# Mutations at the interface of a minibinder and a bacterial STAS/SEC14 domain-containing protein

The target is a STAS/SEC14 domain-containing protein from bacteria.

Target sequence: MTGEPNGVKPMMQFETDMDAGVIEFTVDGEVTRAEYDAGATEMEAVIARHGKLSAVAVIRSFAGMELAAWWKDISWGVGHLTKIGRVAVVTDIGWIVAASRATGWMVPGEQKIFAPEELDAARAWARAG

Starting binder sequence: SDRLEDAYRRLRRLAETDEDREALRHSYRTALAAREDPGSEPLYRFLLESMEHKAEYLERRRQ

All structures and outcomes described here are predicted by a model rather than measured in experiments.

## Helix 3 and the target's nonpolar surface

The first candidate, L43W/E49V, replaces binder Leu43, which rests on target Trp95, Ala98 and Ala99, and binder Glu49, which meets target Ala68. It scores far below the starting design. No reliable complex is predicted, possibly because tryptophan is too bulky to lie where leucine fits against the target helix.

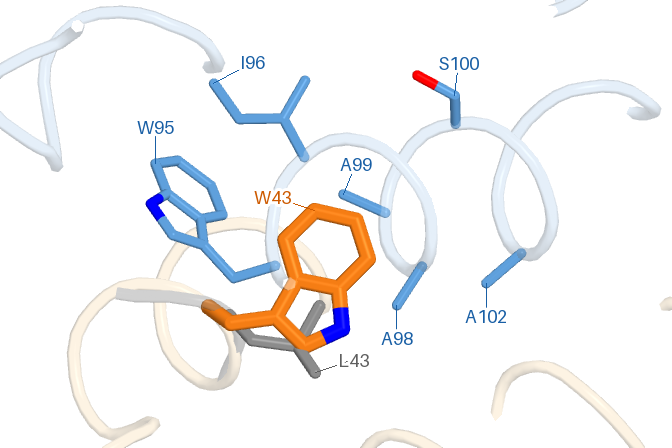
L43W is laid onto the earlier pose near target Trp95, Ala98 and Ala99, with the old side chain gray, the new one orange and target residues blue. These views use one predicted model apiece and draw its polar contacts as dashes; a bond that most other predictions lack is treated as absent in the text.

F46K/L47M/M51Q/K54S alters binder Phe46, which covers target Leu67, Ala68, Ala99 and Thr103, and binder Lys54, which contacts target Trp105 and hydrogen-bonds to the Met106 backbone. Binder Leu47 and Met51 only graze the target. The combination is predicted to be severely damaging and has no dependable binding mode. A charge replacing a ring on a largely nonpolar patch is one plausible cause.

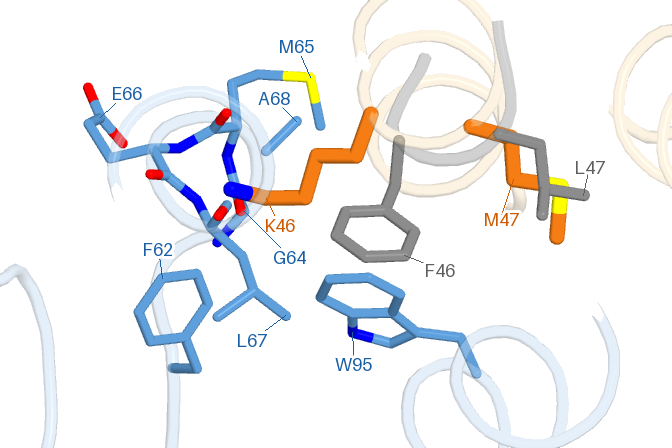
F46K/L47M is overlaid on the earlier pose beside target Leu67, Ala68 and Trp95.

E49D/M51E shortens binder Glu49, next to target Ala68, and puts an acid in place of binder Met51, which brushes target Met106. The pair is computed to be strongly unfavorable. The binder's placement becomes uncertain, perhaps because carboxylates lose hydration near these nonpolar residues.

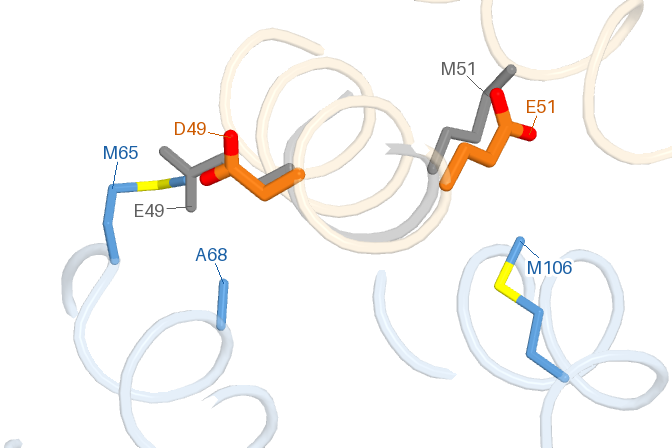
E49D/M51E is shown with target Met65, Ala68 and Met106.

K54H/Y57E changes binder Lys54, beside target Trp105 and Met106, and binder Tyr57, which leans on target Trp76 and Leu81. This candidate scores above the start and becomes the best design so far. His54 keeps both neighbors without the backbone hydrogen bond, while Glu57 has no lasting partner. These contacts do not explain the gain.

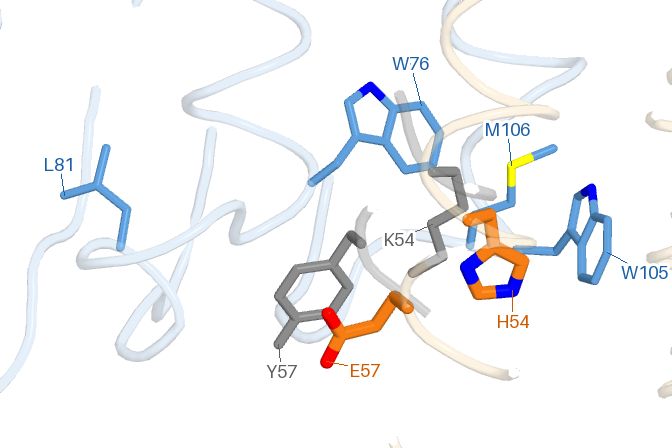
K54H/Y57E appears with target Trp76, Leu81, Trp105 and Met106.

On this new background, F46A/E49K replaces binder Phe46, now against target Ala68, Trp71, Ala99 and Thr103, and binder Glu49, now against target Lys72. The result is computed to be highly unfavorable. Ala46 hardly reaches the surface, Lys49 makes no stable contact, and binder Thr30 loses target Ala102. Lost aromatic packing and repulsion from Lys72 may both contribute.

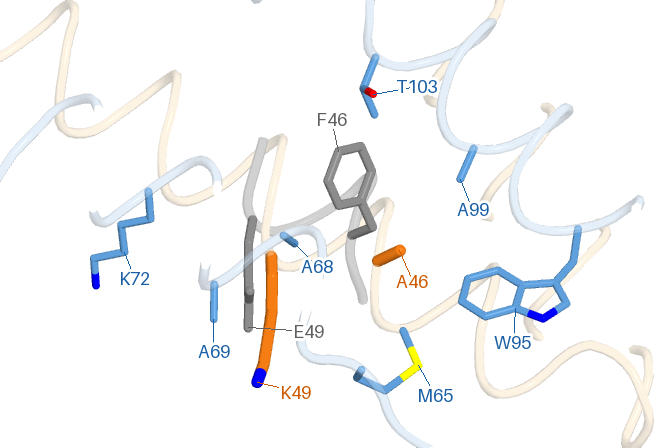
F46A/E49K is drawn near target Ala68, Lys72, Ala99 and Thr103.

L43F/S50K enlarges binder Leu43, on target Trp95, Ala98 and Ala99, and binder Ser50, in light contact with target Thr103 and Met106. It scores far below the best design so far, and no clear docking arrangement emerges. Either larger side chain could hold the helices apart.

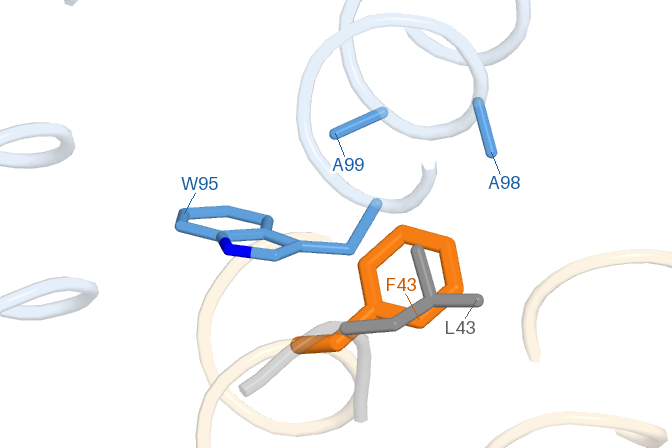
L43F is shown beside target Trp95, Ala98 and Ala99.

S50D/H53D introduces acids at binder Ser50, near target Thr103 and Met106, and binder His53, which currently lacks a consistent partner. The mutations are predicted to be very damaging, leaving the bound orientation unresolved. A charge at position 50 may suit its mostly nonpolar surroundings poorly, although its effect is not isolated.

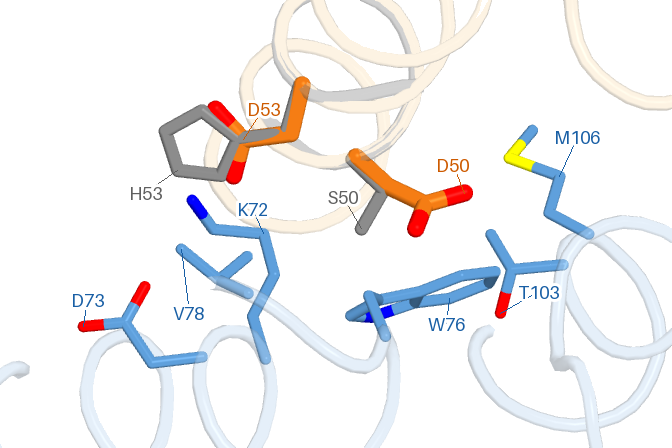
S50D/H53D is superimposed on the earlier pose with target Lys72, Trp76, Thr103 and Met106.

## The contacts around target Ala102, Trp105 and Met106

S27A/P42T/R45M/H54L removes the hydroxyl of binder Ser27, which hydrogen-bonds to target Trp105 and the Ala102 backbone. It also replaces binder Pro42 (on target Met65 and Trp95), Arg45 (grazing Met65) and His54 (on Trp105 and Met106). The set is computed to be strongly unfavorable and gives no trustworthy complex. Losing the serine's hydrogen bonds is one likely cost among several.

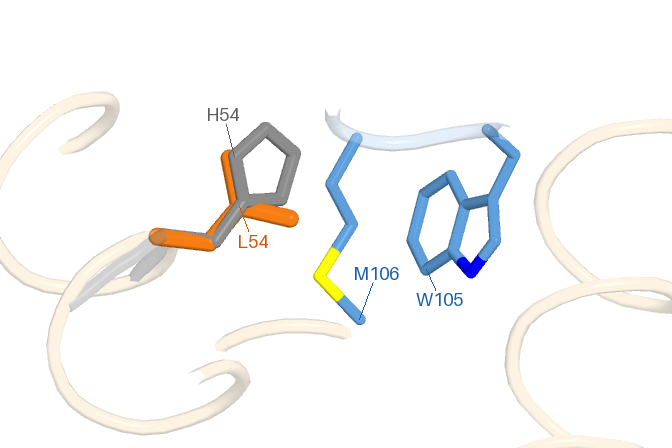
H54L is laid onto the earlier pose next to target Trp105 and Met106.

H26L/M51L substitutes leucine for binder His26, on target Ala102, and binder Met51, at the edge of target Met106. The pair is predicted to be tolerated, with essentially no change, and is not kept. Leu26 only skims target Arg101, whereas binder Leu51 and Ser50 settle against Met106, so the loss and gains may cancel.

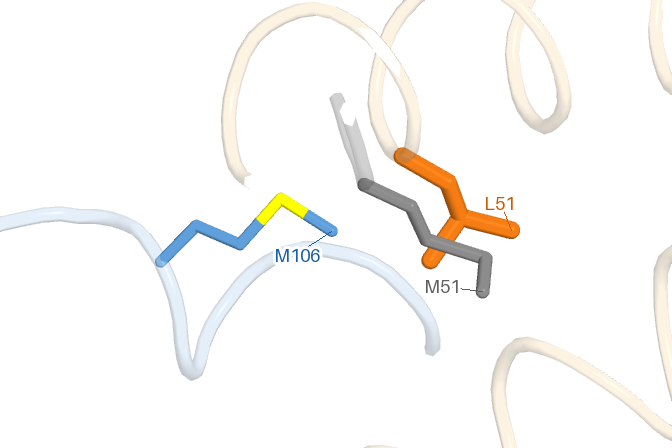
M51L is shown with target Met106.

## Helix 3 and target Trp71, Lys72 and Trp76

S50A/E57I changes binder Ser50, which lightly meets target Thr103 and Met106, and the unengaged binder Glu57. It scores above the best design so far, and both mutations are carried forward. Ala50 retains the faint contacts, and Ile57 reaches target Trp76. Nonpolar contact with the indole ring and alanine's preference for helices could each help.

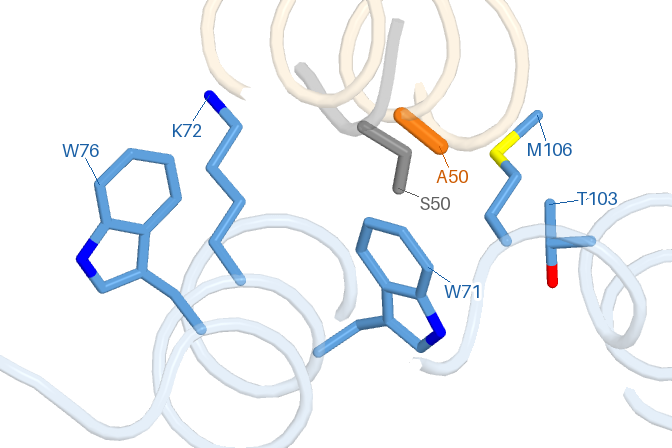
S50A appears among target Trp71, Thr103 and Met106.

E49A/R60E removes the salt bridge that binder Glu49 now forms with target Lys72 and reverses the charge of binder Arg60, which has no regular partner. This candidate scores about level with the best design so far and is set aside. Ala49 and Glu60 brush target Ala68 and Trp76, respectively, and binder His53 gains target Trp71. The salt bridge seems dispensable in this context.

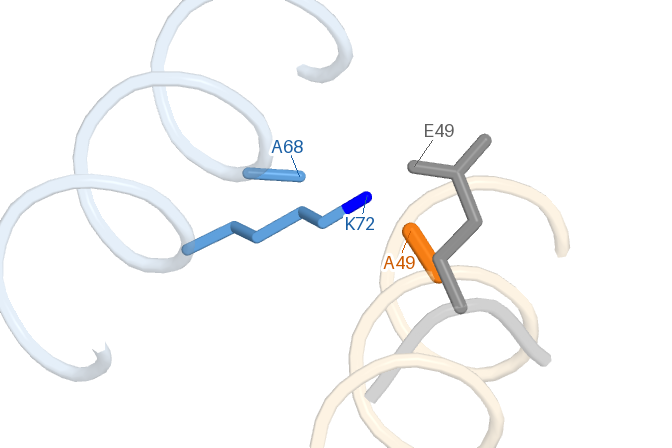
E49A is drawn with target Ala68 and Lys72.

H26R/P42E/L47F/E52D replaces binder His26 (on target Ala102), Pro42 (on target Trp95), Leu47 (just reaching target Ala99, Ala102 and Thr103) and Glu52 (without a stable contact). Together they are predicted to be severely damaging. The binder cannot be placed reliably, which might reflect crowding by Phe47 or a charge against Trp95.

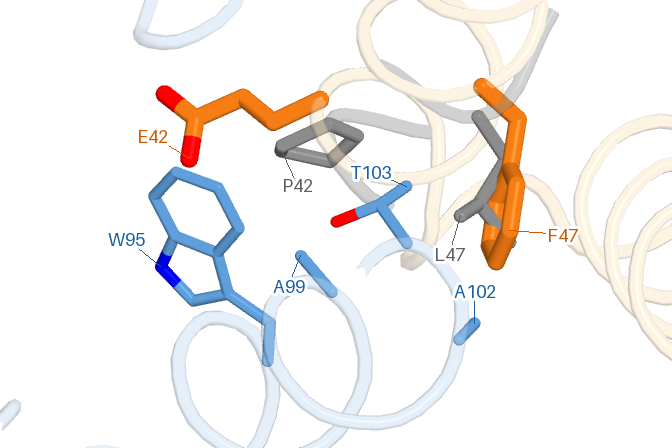
P42E/L47F is shown near target Trp95, Ala99, Ala102 and Thr103.

## Helices 2 and 3 across the target's tryptophans

L11F/A50M/H54W/R60L enlarges binder Ala50, close to target Thr103 and Met106, and binder His54, on target Trp105 and Met106. Binder Leu11 and Arg60 have no persistent contacts at this stage. The candidate scores far below the best design so far and yields no well-defined complex. Added bulk at positions 50 and 54 may prevent close approach.

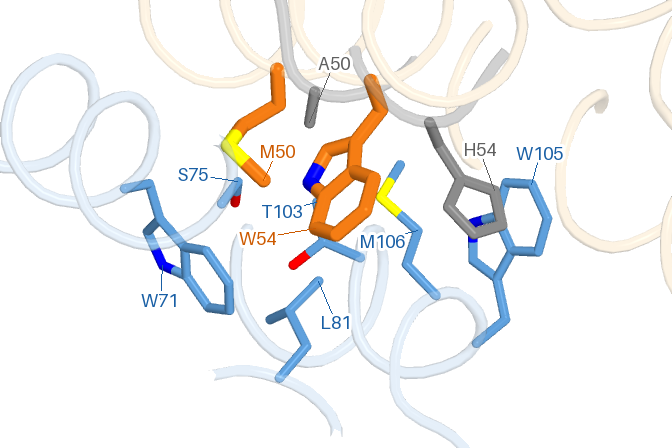
A50M/H54W appears with target Trp71, Thr103, Trp105 and Met106.

G23 and its neighbors aside, the helices carry four mutations in A23G/E36A/E49V/H53D. Binder Ala23 lies on target Trp105, binder Glu49 pairs with target Lys72, binder His53 rests on target Trp76, and binder Glu36 is unengaged. The combination is predicted to be advantageous, and all four mutations are kept. Asp53 hydrogen-bonds to target Trp71, Ser75 and Trp76, Val49 lies against target Ala68 and Lys72, and the Gly23 backbone hydrogen-bonds to Trp105. Binder Asp20 and Ile57 also gain target Trp105 and Ser75, respectively. The carboxylate probably suits the indole and hydroxyl donors, and glycine may let Trp105 approach the backbone, but no single mutation can be credited.

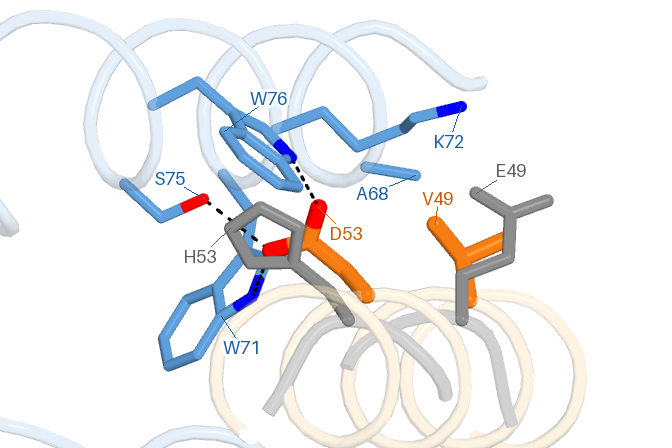
E49V/H53D is shown with target Ala68, Trp71, Lys72, Ser75 and Trp76.

G23F/D53Q replaces binder Gly23, hydrogen-bonded to target Trp105, and binder Asp53, hydrogen-bonded to target Trp71, Ser75 and Trp76. The change is computed to be highly unfavorable, with no convincing bound structure. Phenylalanine may block Trp105, while the longer, neutral glutamine may fit the donors poorly.

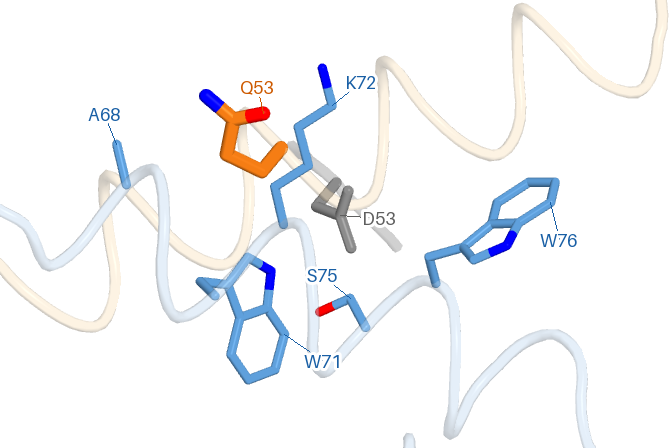
D53Q is drawn beside target Trp71, Ser75 and Trp76.

H54L/I57W changes binder His54, on target Trp105 and Met106, and binder Ile57, on target Ser75 and Trp76. It scores below the best design so far. Leu54 keeps the same neighbors, Trp57 moves to target Gly79, Leu81 and Thr82, and binder Ala50 gains Met106. However, binder Val49 loses its packing against target Lys72, as do binder Ala50 and Asp53 against target Trp71. The large ring may shift helix 3 away from those residues.

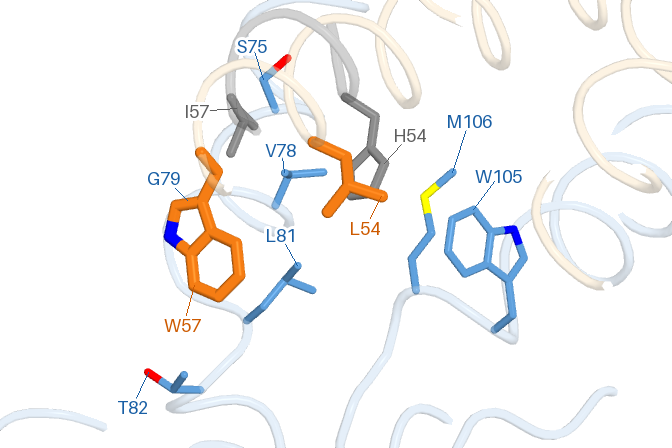
H54L/I57W appears with target Gly79, Leu81, Thr82, Trp105 and Met106.

## The whole interface

The best design overall carries A23G/E36A/E49V/S50A/H53D/K54H/Y57I and scores far above the start, with a confidently predicted interface.

Final sequence: SDRLEDAYRRLRRLAETDEDREGLRHSYRTALAARADPGSEPLYRFLLVAMEDHAEILERRRQ

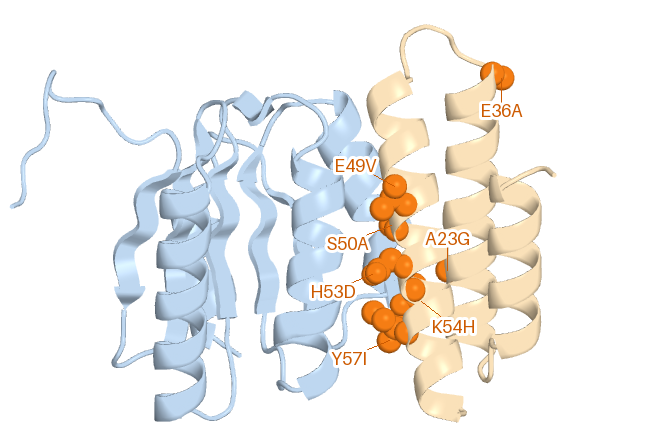
The final complex shows the target in pale blue and the binder in pale orange, with side chains that differ from the start as orange spheres.

The predictions favor a nonpolar center on helix 3, with binder Leu43 against target Trp95, Ala98 and Ala99, and binder Phe46 across target Leu67, Ala68, Trp71 and Ala99. Hydrogen bonds flank it: binder Asp53 accepts them from target Trp71, Ser75 and Trp76, while binder Ser27 and the Gly23 backbone engage target Trp105. The favored binder also has a small residue at 50, histidine at 54, and moderately sized nonpolar side chains at 49 and 57.

Because the mutations come in groups, the cautions are inferences. The predictions argue against added bulk at binder positions 23, 43, 47 and 50, charge at 46, 50 and 51, and removal of the Phe46 ring or the Ser27 hydroxyl.